The target is a DUF971 family protein from Silvimonas.

Target sequence: MTPQQVVLTAQTLLLDWGDGPLRLTHVQLRAACRCSQCEAARRQGRGQTPAQDIRITRVEPLGHYAVQLVFSDGHDRGIYPWSMLRQLAA

Starting nanobody, numbered sequentially along the chain: QVQLQESGGGLVQAGGSLRLSCAASGTILSSGAVGWYRQAPGKERELVAGITKKILIIYADSVKGRFTISRDNAKNTVYLQMNSLKPEDTAVYYCAVGFGKHLPFGEKYDYWGQGTQVTVSS

Backbone model:
């Protein structure tokens, strides 16, 4: 389900479904990317902690189920279902 | 044809507050993404805050926690509430509206206001 509000700041992506704000840091979101490249790297033991200064540079909703997040390291393959984001913030 | 008009600028002491308004005829502000930009002398225009037609709001790093963008569709007006103002916030502030699908990120806005001066004294 699409949140009622999404707020991007320098520190967090804030999400609110009407039951209060949930906040995820940019580092948490970059580390949680489940694109095929990131998943393959984790399986091969090459998963990396993102740079602490990583930033989301673009937020692009994809239909009504997910959002694409583009990061300052050039990574643009991250697709995040809204349900995944809600679970991460829990 | 389409005119955006900013208001609410002026001179304020550091630590003070101002509320900028952006008004337009018709429903143009409720139909698109709206951005507040500022330009200080000798600097490039920069996005301060943006609000899409739907759910996304973005704030620039330099104004986080101090500024709030909001939209009143009944009045066809977008606001920028500016609190805890600093001398570095001194600039001409512009509202803009656009219909590109990637706004407020890196795309050209279709219509711009004339700007309102904000001056923050120390």
């Amino acid at each position: 389900m699409t949140p009622q509000q999404v707020v991007l700041t320098a520190q967090t992506l804030l999400l609110d479904w009407g039951d209060g704000p949930l906040r995820l840091t940019h580092v948490q979101l970059r580390a949680a990317c489940r694109c095929s490249q990131c998943e393959a790297a984790r399986r091969q033991g090459r998963g990396q902690t993102p740079a602490q200064d990583i930033r989301i540079t673009r937020v692009e909703p994809l239909g009504h189920y997910a959002v694409q997040l583009v990061f300052s390291d050039g990574h643009d393959r991250g697709i995040y279902p809204w349900s995944m984001l809600r679970q991460l913030a829990a | 044809q389409v005119q955006l008009q900013e208001s609410g600028g002026g001179l304020v002491q550091a630590g003070g507050s101002l509320r900028l308004s952006c008004a337009a005829s018709g429903t143009i502000l409720s139909s698109g993404a709206v951005g507040w930009y500022r330009q200080a002398p000798g600097k490039e225009r920069e996005l301060v805050a943006g609000i899409t037609k739907k759910i996304l709001i973005i704030y620039a790093d330099s104004v986080k926690g101090r500024f709030t963008i909001s939209r009143d569709n009944a009045k066809n007006t977008v606001y920028l509430q500016m609190n805890s103002l600093k001398p570095e916030d001194t600039a001409v502030y512009y509202c803009a509206v656009g219909f590109g699908k990637h706004l407020p990120f890196g795309e050209k806005y279709d219509y711009w206001g004339q700007g309102t001066q904000v001056t923050v004294s120390s």

All the structures and binding effects that follow are predicted by computer; none has been measured in a laboratory.

## Mutant 1

We begin with Ile55→Val + Ile58→Ser + Phe105→Arg in the nanobody, and predicted binding is far weaker. Originally, binder Ile55 in CDR2 rests against target Pro3, Gln4 and Val6, while binder Ile58 and CDR3's Phe105 both meet target Leu8. The mutant cannot be placed reliably on the target. Polar groups around that leucine may be costly, but we cannot separate the three substitutions. We keep the starting design.

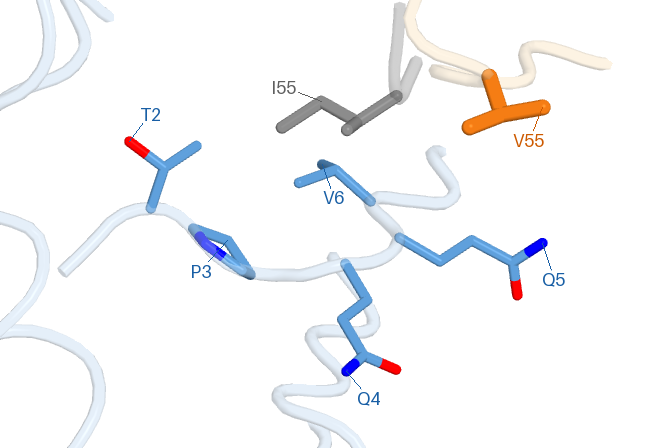
Ile55→Val is overlaid on the earlier pose near target Pro3, Gln4 and Val6, with the old side chain gray, the new one orange and target residues blue. Only one of the repeated predictions is pictured each time, with dashes for its possible hydrogen bonds; the text goes by what most predictions agree on, which may be fewer bonds.

## Mutant 2

Next comes His102→Gly in CDR3, which is expected to help. The histidine hydrogen-bonds to target Glu60, whereas glycine only grazes target Arg58. The contacts therefore don't explain the gain; perhaps the loop settles more easily without a side chain here. This becomes the best design so far.

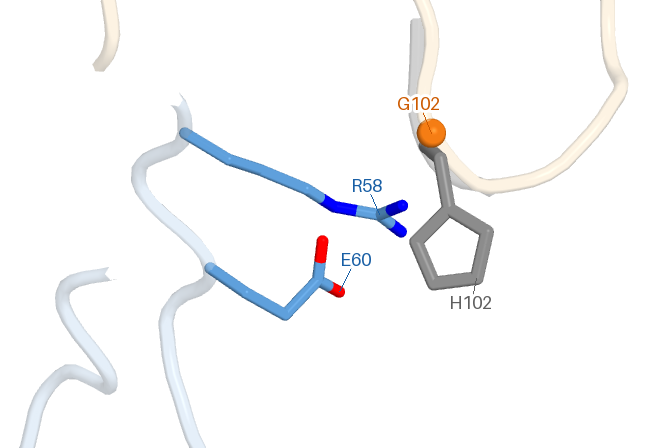
His102→Gly is shown with target Arg58 and Glu60.

## Mutant 3

With Pro104→Gly + Phe105→Tyr, predicted affinity increases greatly. The proline has no lasting contact, and the glycine just brushes target Thr57 and Arg58. The phenylalanine lies against target Leu8, Thr57, Arg58 and Val59. Tyrosine keeps the Leu8 packing, hydrogen-bonds to the backbone of target Ala10, and pairs its own backbone with target Thr57.

Elsewhere, binder Leu103 gains a backbone hydrogen bond with target Val59, binder Glu107 a salt bridge with target Arg58, and binder Leu56 a contact with target Pro61. Glycine's flexibility plausibly lets CDR3 align with the target strand while tyrosine's hydroxyl anchors it. We carry both forward.

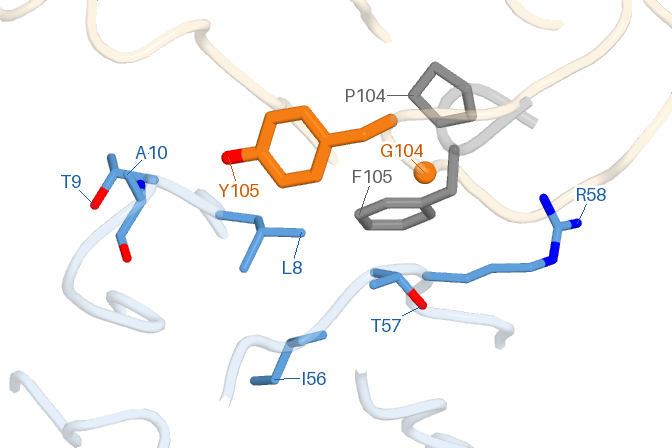
Pro104→Gly + Phe105→Tyr is shown near target Leu8, Ala10, Thr57 and Arg58, with the old binder overlaid on the new pose.

## Mutant 4

Ile55→Met + Leu56→Ile + Tyr105→Leu gives a much poorer predicted binder. In the best design so far, binder Ile55 also reaches target Trp82, and binder Leu56 sits against target Val6, Val59 and Pro61. No dependable complex emerges for the mutant. Its new side chains are all hydrophobic, so that property alone seems insufficient: shape, or the tyrosine's hydroxyl, may matter too.

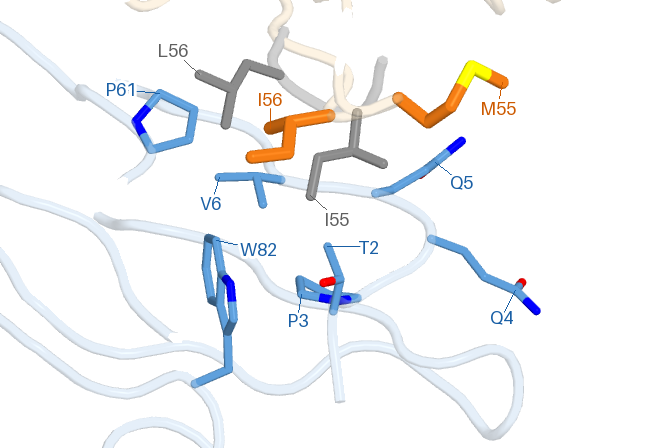
Ile55→Met and Leu56→Ile appear with target Pro3, Val6, Pro61 and Trp82.

## Mutant 5

For Ile55→Trp + Leu103→Gln, the predicted effect is strongly negative. The mutant's position on the target is uncertain, so we reason from the old contacts. Binder Leu103 holds target Val59 through its backbone, which glutamine could also do. Crowding by the bulky tryptophan near target Val6 and Trp82 is a plausible cause, though it isn't tested alone.

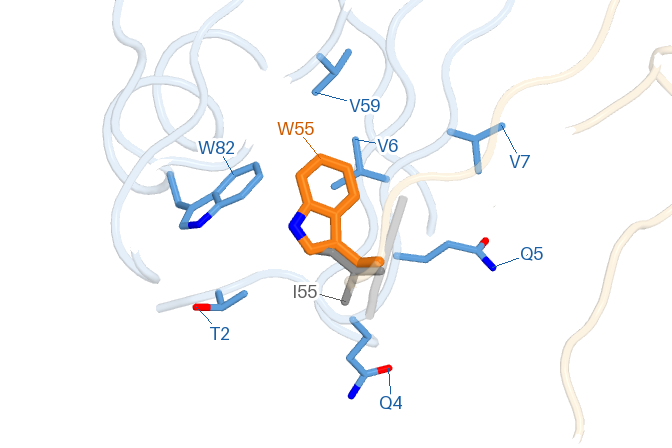
Ile55→Trp is overlaid on the earlier pose beside target Gln4, Val6 and Trp82.

## Mutant 6

Now take Ile57→Thr + Ile58→Leu + Glu107→Thr: predicted affinity decreases sharply. Binder Thr57 keeps the backbone hydrogen bonds to target Val6 and Leu8 but loses isoleucine's packing against target Gln5 and Val7. Binder Leu58 still meets target Leu8. At binder position 107, the salt bridge to target Arg58 becomes a hydrogen bond.

The contacts with target Trp82 and Pro61 made by binder Ile55 and Leu56 also go, although binder Asp61 gains a hydrogen bond to the backbone of target Ala10. Several losses probably add up.

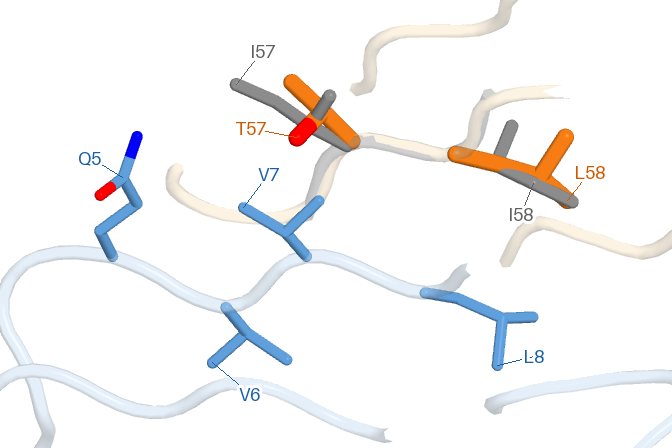
Ile57→Thr and Ile58→Leu are drawn with target Gln5 through Leu8.

## Mutant 7

Leu56→Ile on its own leaves predicted binding essentially unchanged. The new isomer still touches target Val59 and Pro61, though no longer Val6. The site appears to tolerate this modest reshaping, which suggests that mutant 4 suffers mainly from its other substitutions. We stay with leucine.

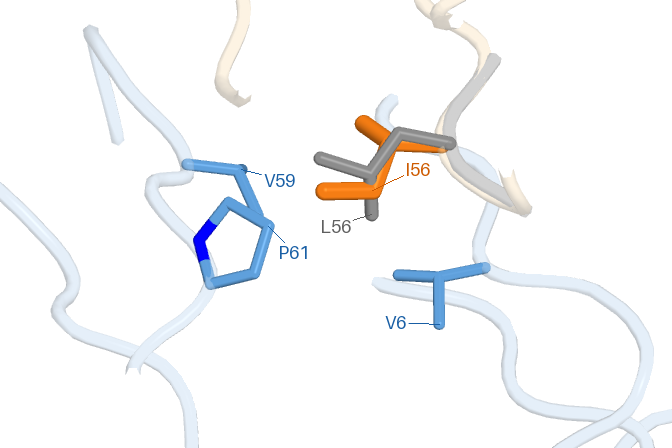
Leu56→Ile is shown among target Val6, Val59 and Pro61.

## Mutant 8

Lys101→Leu + Gly102→Arg is expected to hurt badly. Binder Lys101 skims target Glu60 and Pro61, and binder Gly102 lightly touches the target from Arg58 to Pro61. The mutant has no trustworthy bound arrangement. Arginine may crowd the loop or repel target Arg58, and removing lysine may forfeit a weak attraction to target Glu60.

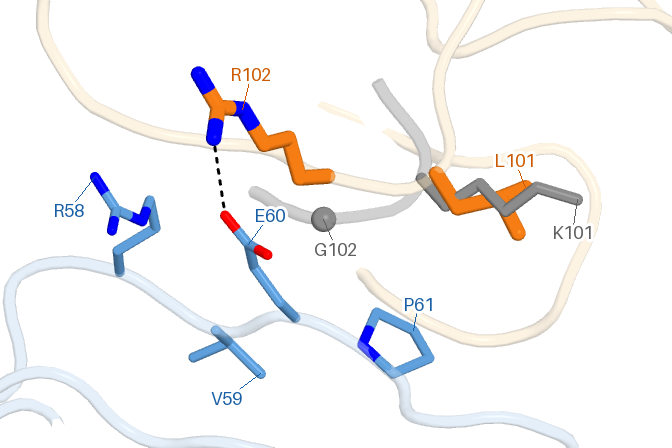
Lys101→Leu + Gly102→Arg appears alongside target Arg58 through Pro61.

## Mutant 9

After Ile55→Ser + Leu56→Ile + Ile57→Ser, predicted binding is much weaker. The original binder isoleucines at 55 and 57 pair their backbones with a target strand, while their side chains cover target Pro3 through Val7. We get no reliable view of the new contacts. Since Leu56→Ile alone is neutral, the serines are the likely cause, being too small and polar to replace that packing.

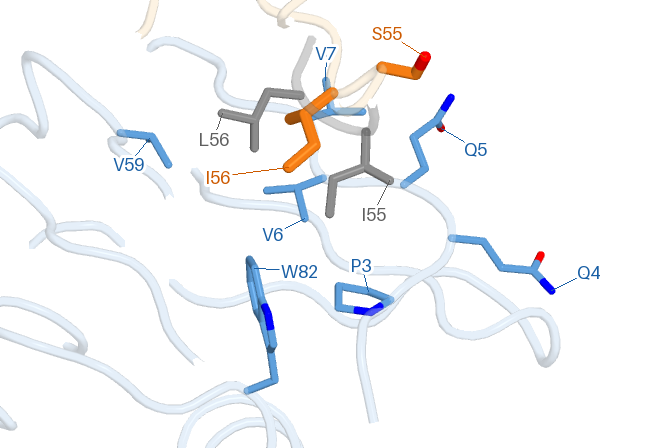
Ile55→Ser and Leu56→Ile are overlaid on the earlier pose near target Pro3, Val6, Val59 and Trp82.

## Mutant 10

Gly102→Glu + Tyr105→Lys has a large negative predicted effect. How this mutant would sit on the target is unresolved. Lysine removes the aromatic ring against target Leu8 and the hydroxyl that can reach the backbone of target Ala10. Glutamate adds bulk and a like charge near target Glu60. Either could be responsible.

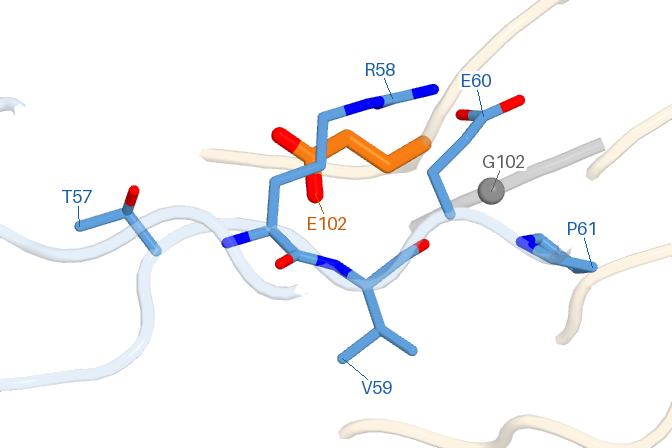
Gly102→Glu is overlaid on the earlier pose beside target Thr57 through Pro61.

## Mutant 11

With Leu56→Trp + Leu103→Phe + Tyr105→Asp, we have a far poorer predicted binder. There is no convincing complex to inspect. The two new rings may overfill the space around target Val59, which both leucines contact, while aspartate would put a charge where tyrosine covers the hydrophobic target Leu8.

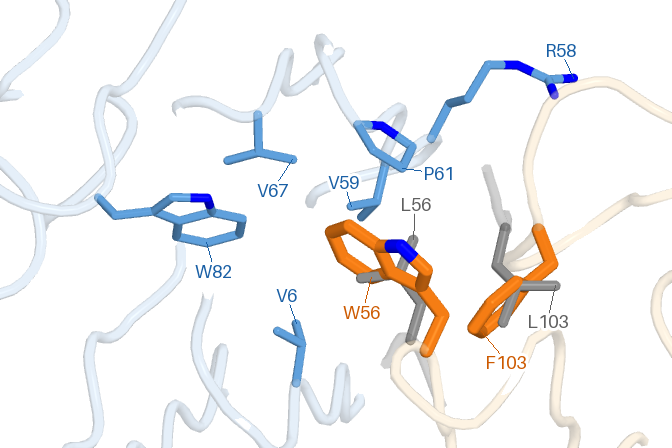
Leu56→Trp and Leu103→Phe are shown with target Val6, Val59, Pro61 and Trp82.

## Mutant 12

Consider Ile57→Thr + Ile58→Met + Tyr59→His, for which predicted affinity decreases steeply. The original three residues run along target Gln5 through Leu8, with binder Tyr59 leaning on target Val7 and pairing backbones with target Leu8. The mutant's placement is unreliable, but threonine and histidine would both offer target Val7 less hydrophobic surface, which may explain the loss.

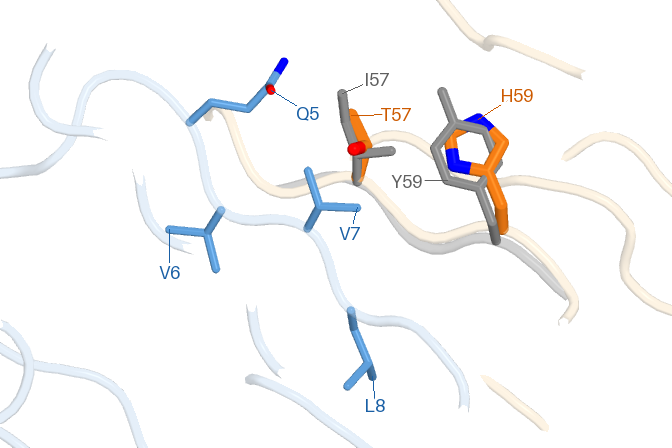
Ile57→Thr and Tyr59→His are overlaid on the earlier pose along target Gln5 through Leu8.

## Mutant 13

Ile55→Ser + Tyr59→His + Gly102→Ala is expected to hurt a great deal. The new contacts cannot be assigned with confidence. Serine probably gives up isoleucine's packing around target Val6 and Trp82, histidine may cover target Val7 less well, and alanine could restrict CDR3. We can't tell how much each contributes.

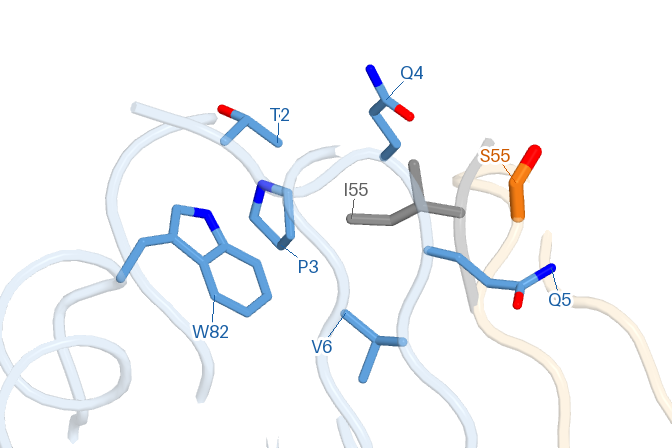
Ile55→Ser is overlaid on the earlier pose near target Pro3, Gln4, Val6 and Trp82.

## Mutant 14

For Leu56→Arg + Leu103→Pro + Gly104→Ala, predicted binding is far weaker. Without a dependable structure, chemistry offers some suspects. Arginine brings charge to the hydrophobic patch of target Val6, Val59 and Pro61. Proline lacks a backbone amide hydrogen and could disrupt pairing with target Val59, while alanine limits the shapes the loop can adopt.

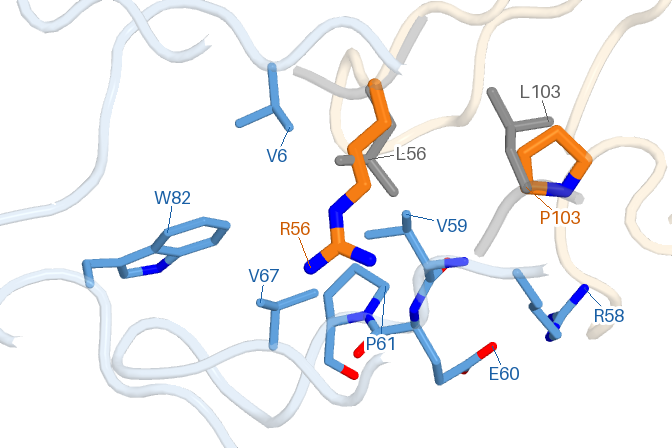
Leu56→Arg and Leu103→Pro are overlaid on the earlier pose near target Val6, Val59 and Pro61.

## Mutant 15

Here is Ile57→Thr alone, and the predicted effect is negative. The backbone hydrogen bonds to target Val6 and Leu8 survive, but the packing against target Gln5 and Val7 disappears. Threonine is branched like isoleucine, yet smaller and more polar, so the hydrophobic side chain appears to add something beyond strand pairing. This probably accounts for part of the larger losses in mutants 6 and 12.

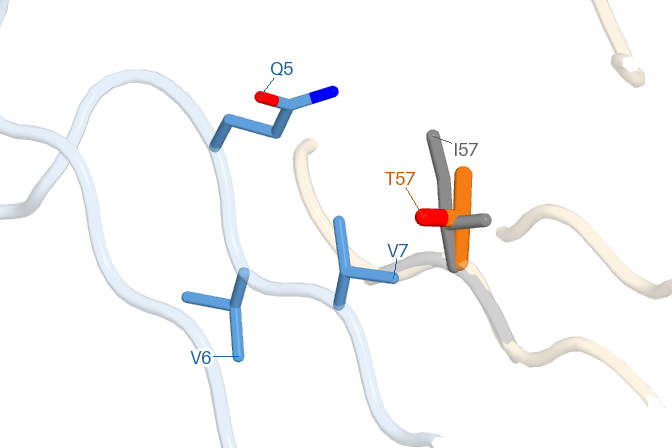
Ile57→Thr is drawn with target Gln5, Val6 and Val7.

## Mutant 16

With Ile58→Leu + Gly106→Asp + Glu107→Tyr, predicted binding is stronger. Binder Leu58 preserves the contact with target Leu8. Where glycine has no stable contact, binder Asp106 rests against target Thr57 and engages target Arg58 through both a salt bridge and a backbone hydrogen bond. Binder Tyr107 trades glutamate's salt bridge for packing against that same arginine, and binder Tyr105 gains contact with target Thr9.

In effect, the negative charge moves one position along, leaving room for a ring beside the arginine. That may explain the gain, although no substitution is isolated. We keep all three.

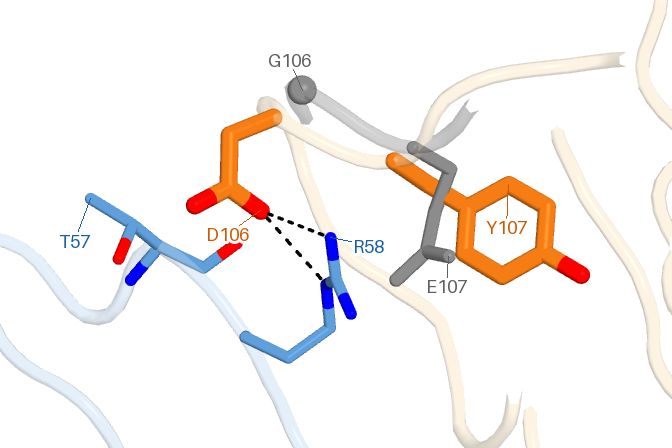
Gly106→Asp and Glu107→Tyr are shown with target Thr57 and Arg58.

## The design and its lessons

The best design overall is mutant 16, a far better predicted binder than the start, with a confidently modelled interface. It carries Ile58→Leu + His102→Gly + Pro104→Gly + Phe105→Tyr + Gly106→Asp + Glu107→Tyr.

Final sequence: QVQLQESGGGLVQAGGSLRLSCAASGTILSSGAVGWYRQAPGKERELVAGITKKILILYADSVKGRFTISRDNAKNTVYLQMNSLKPEDTAVYYCAVGFGKGLGYDYKYDYWGQGTQVTVSS

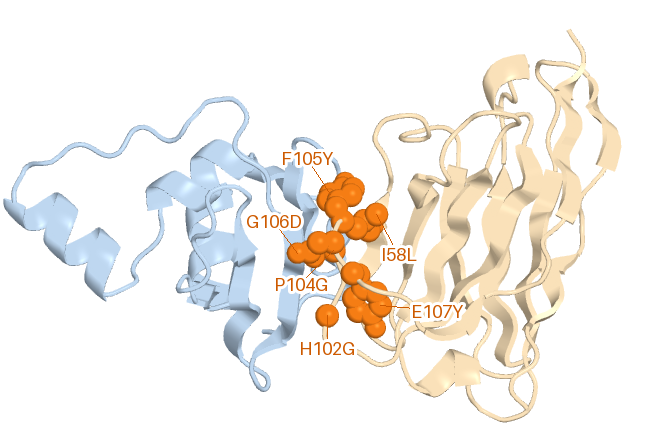
The whole final complex shows the target in pale blue, the binder in pale orange and the side chains that differ from the start as orange spheres.

So what does this target want? The predictions favor backbone pairing with two of its strands, supported by well-fitted side chains. CDR2 pairs with target Val6 and Leu8. Here the binder does best with isoleucine at 55 and 57, leucine or isoleucine at 56 and 58, and tyrosine at 59.

CDR3 pairs with target Thr57 and Val59 through the backbones of binder Tyr105 and Leu103. The favored loop has glycines at 102 and 104, a tyrosine at 105 that covers target Leu8 and hydrogen-bonds to nearby backbone, and an acidic 106 with an aromatic 107 against target Arg58.

The predictions argue most directly against a smaller, polar side chain at binder position 57 and against histidine at 102. On evidence from combined substitutions only, they also disfavor replacing binder Ile55, putting bulk or charge at 56 or 102, stiffening the loop with proline, and giving up the aromatic ring at 105.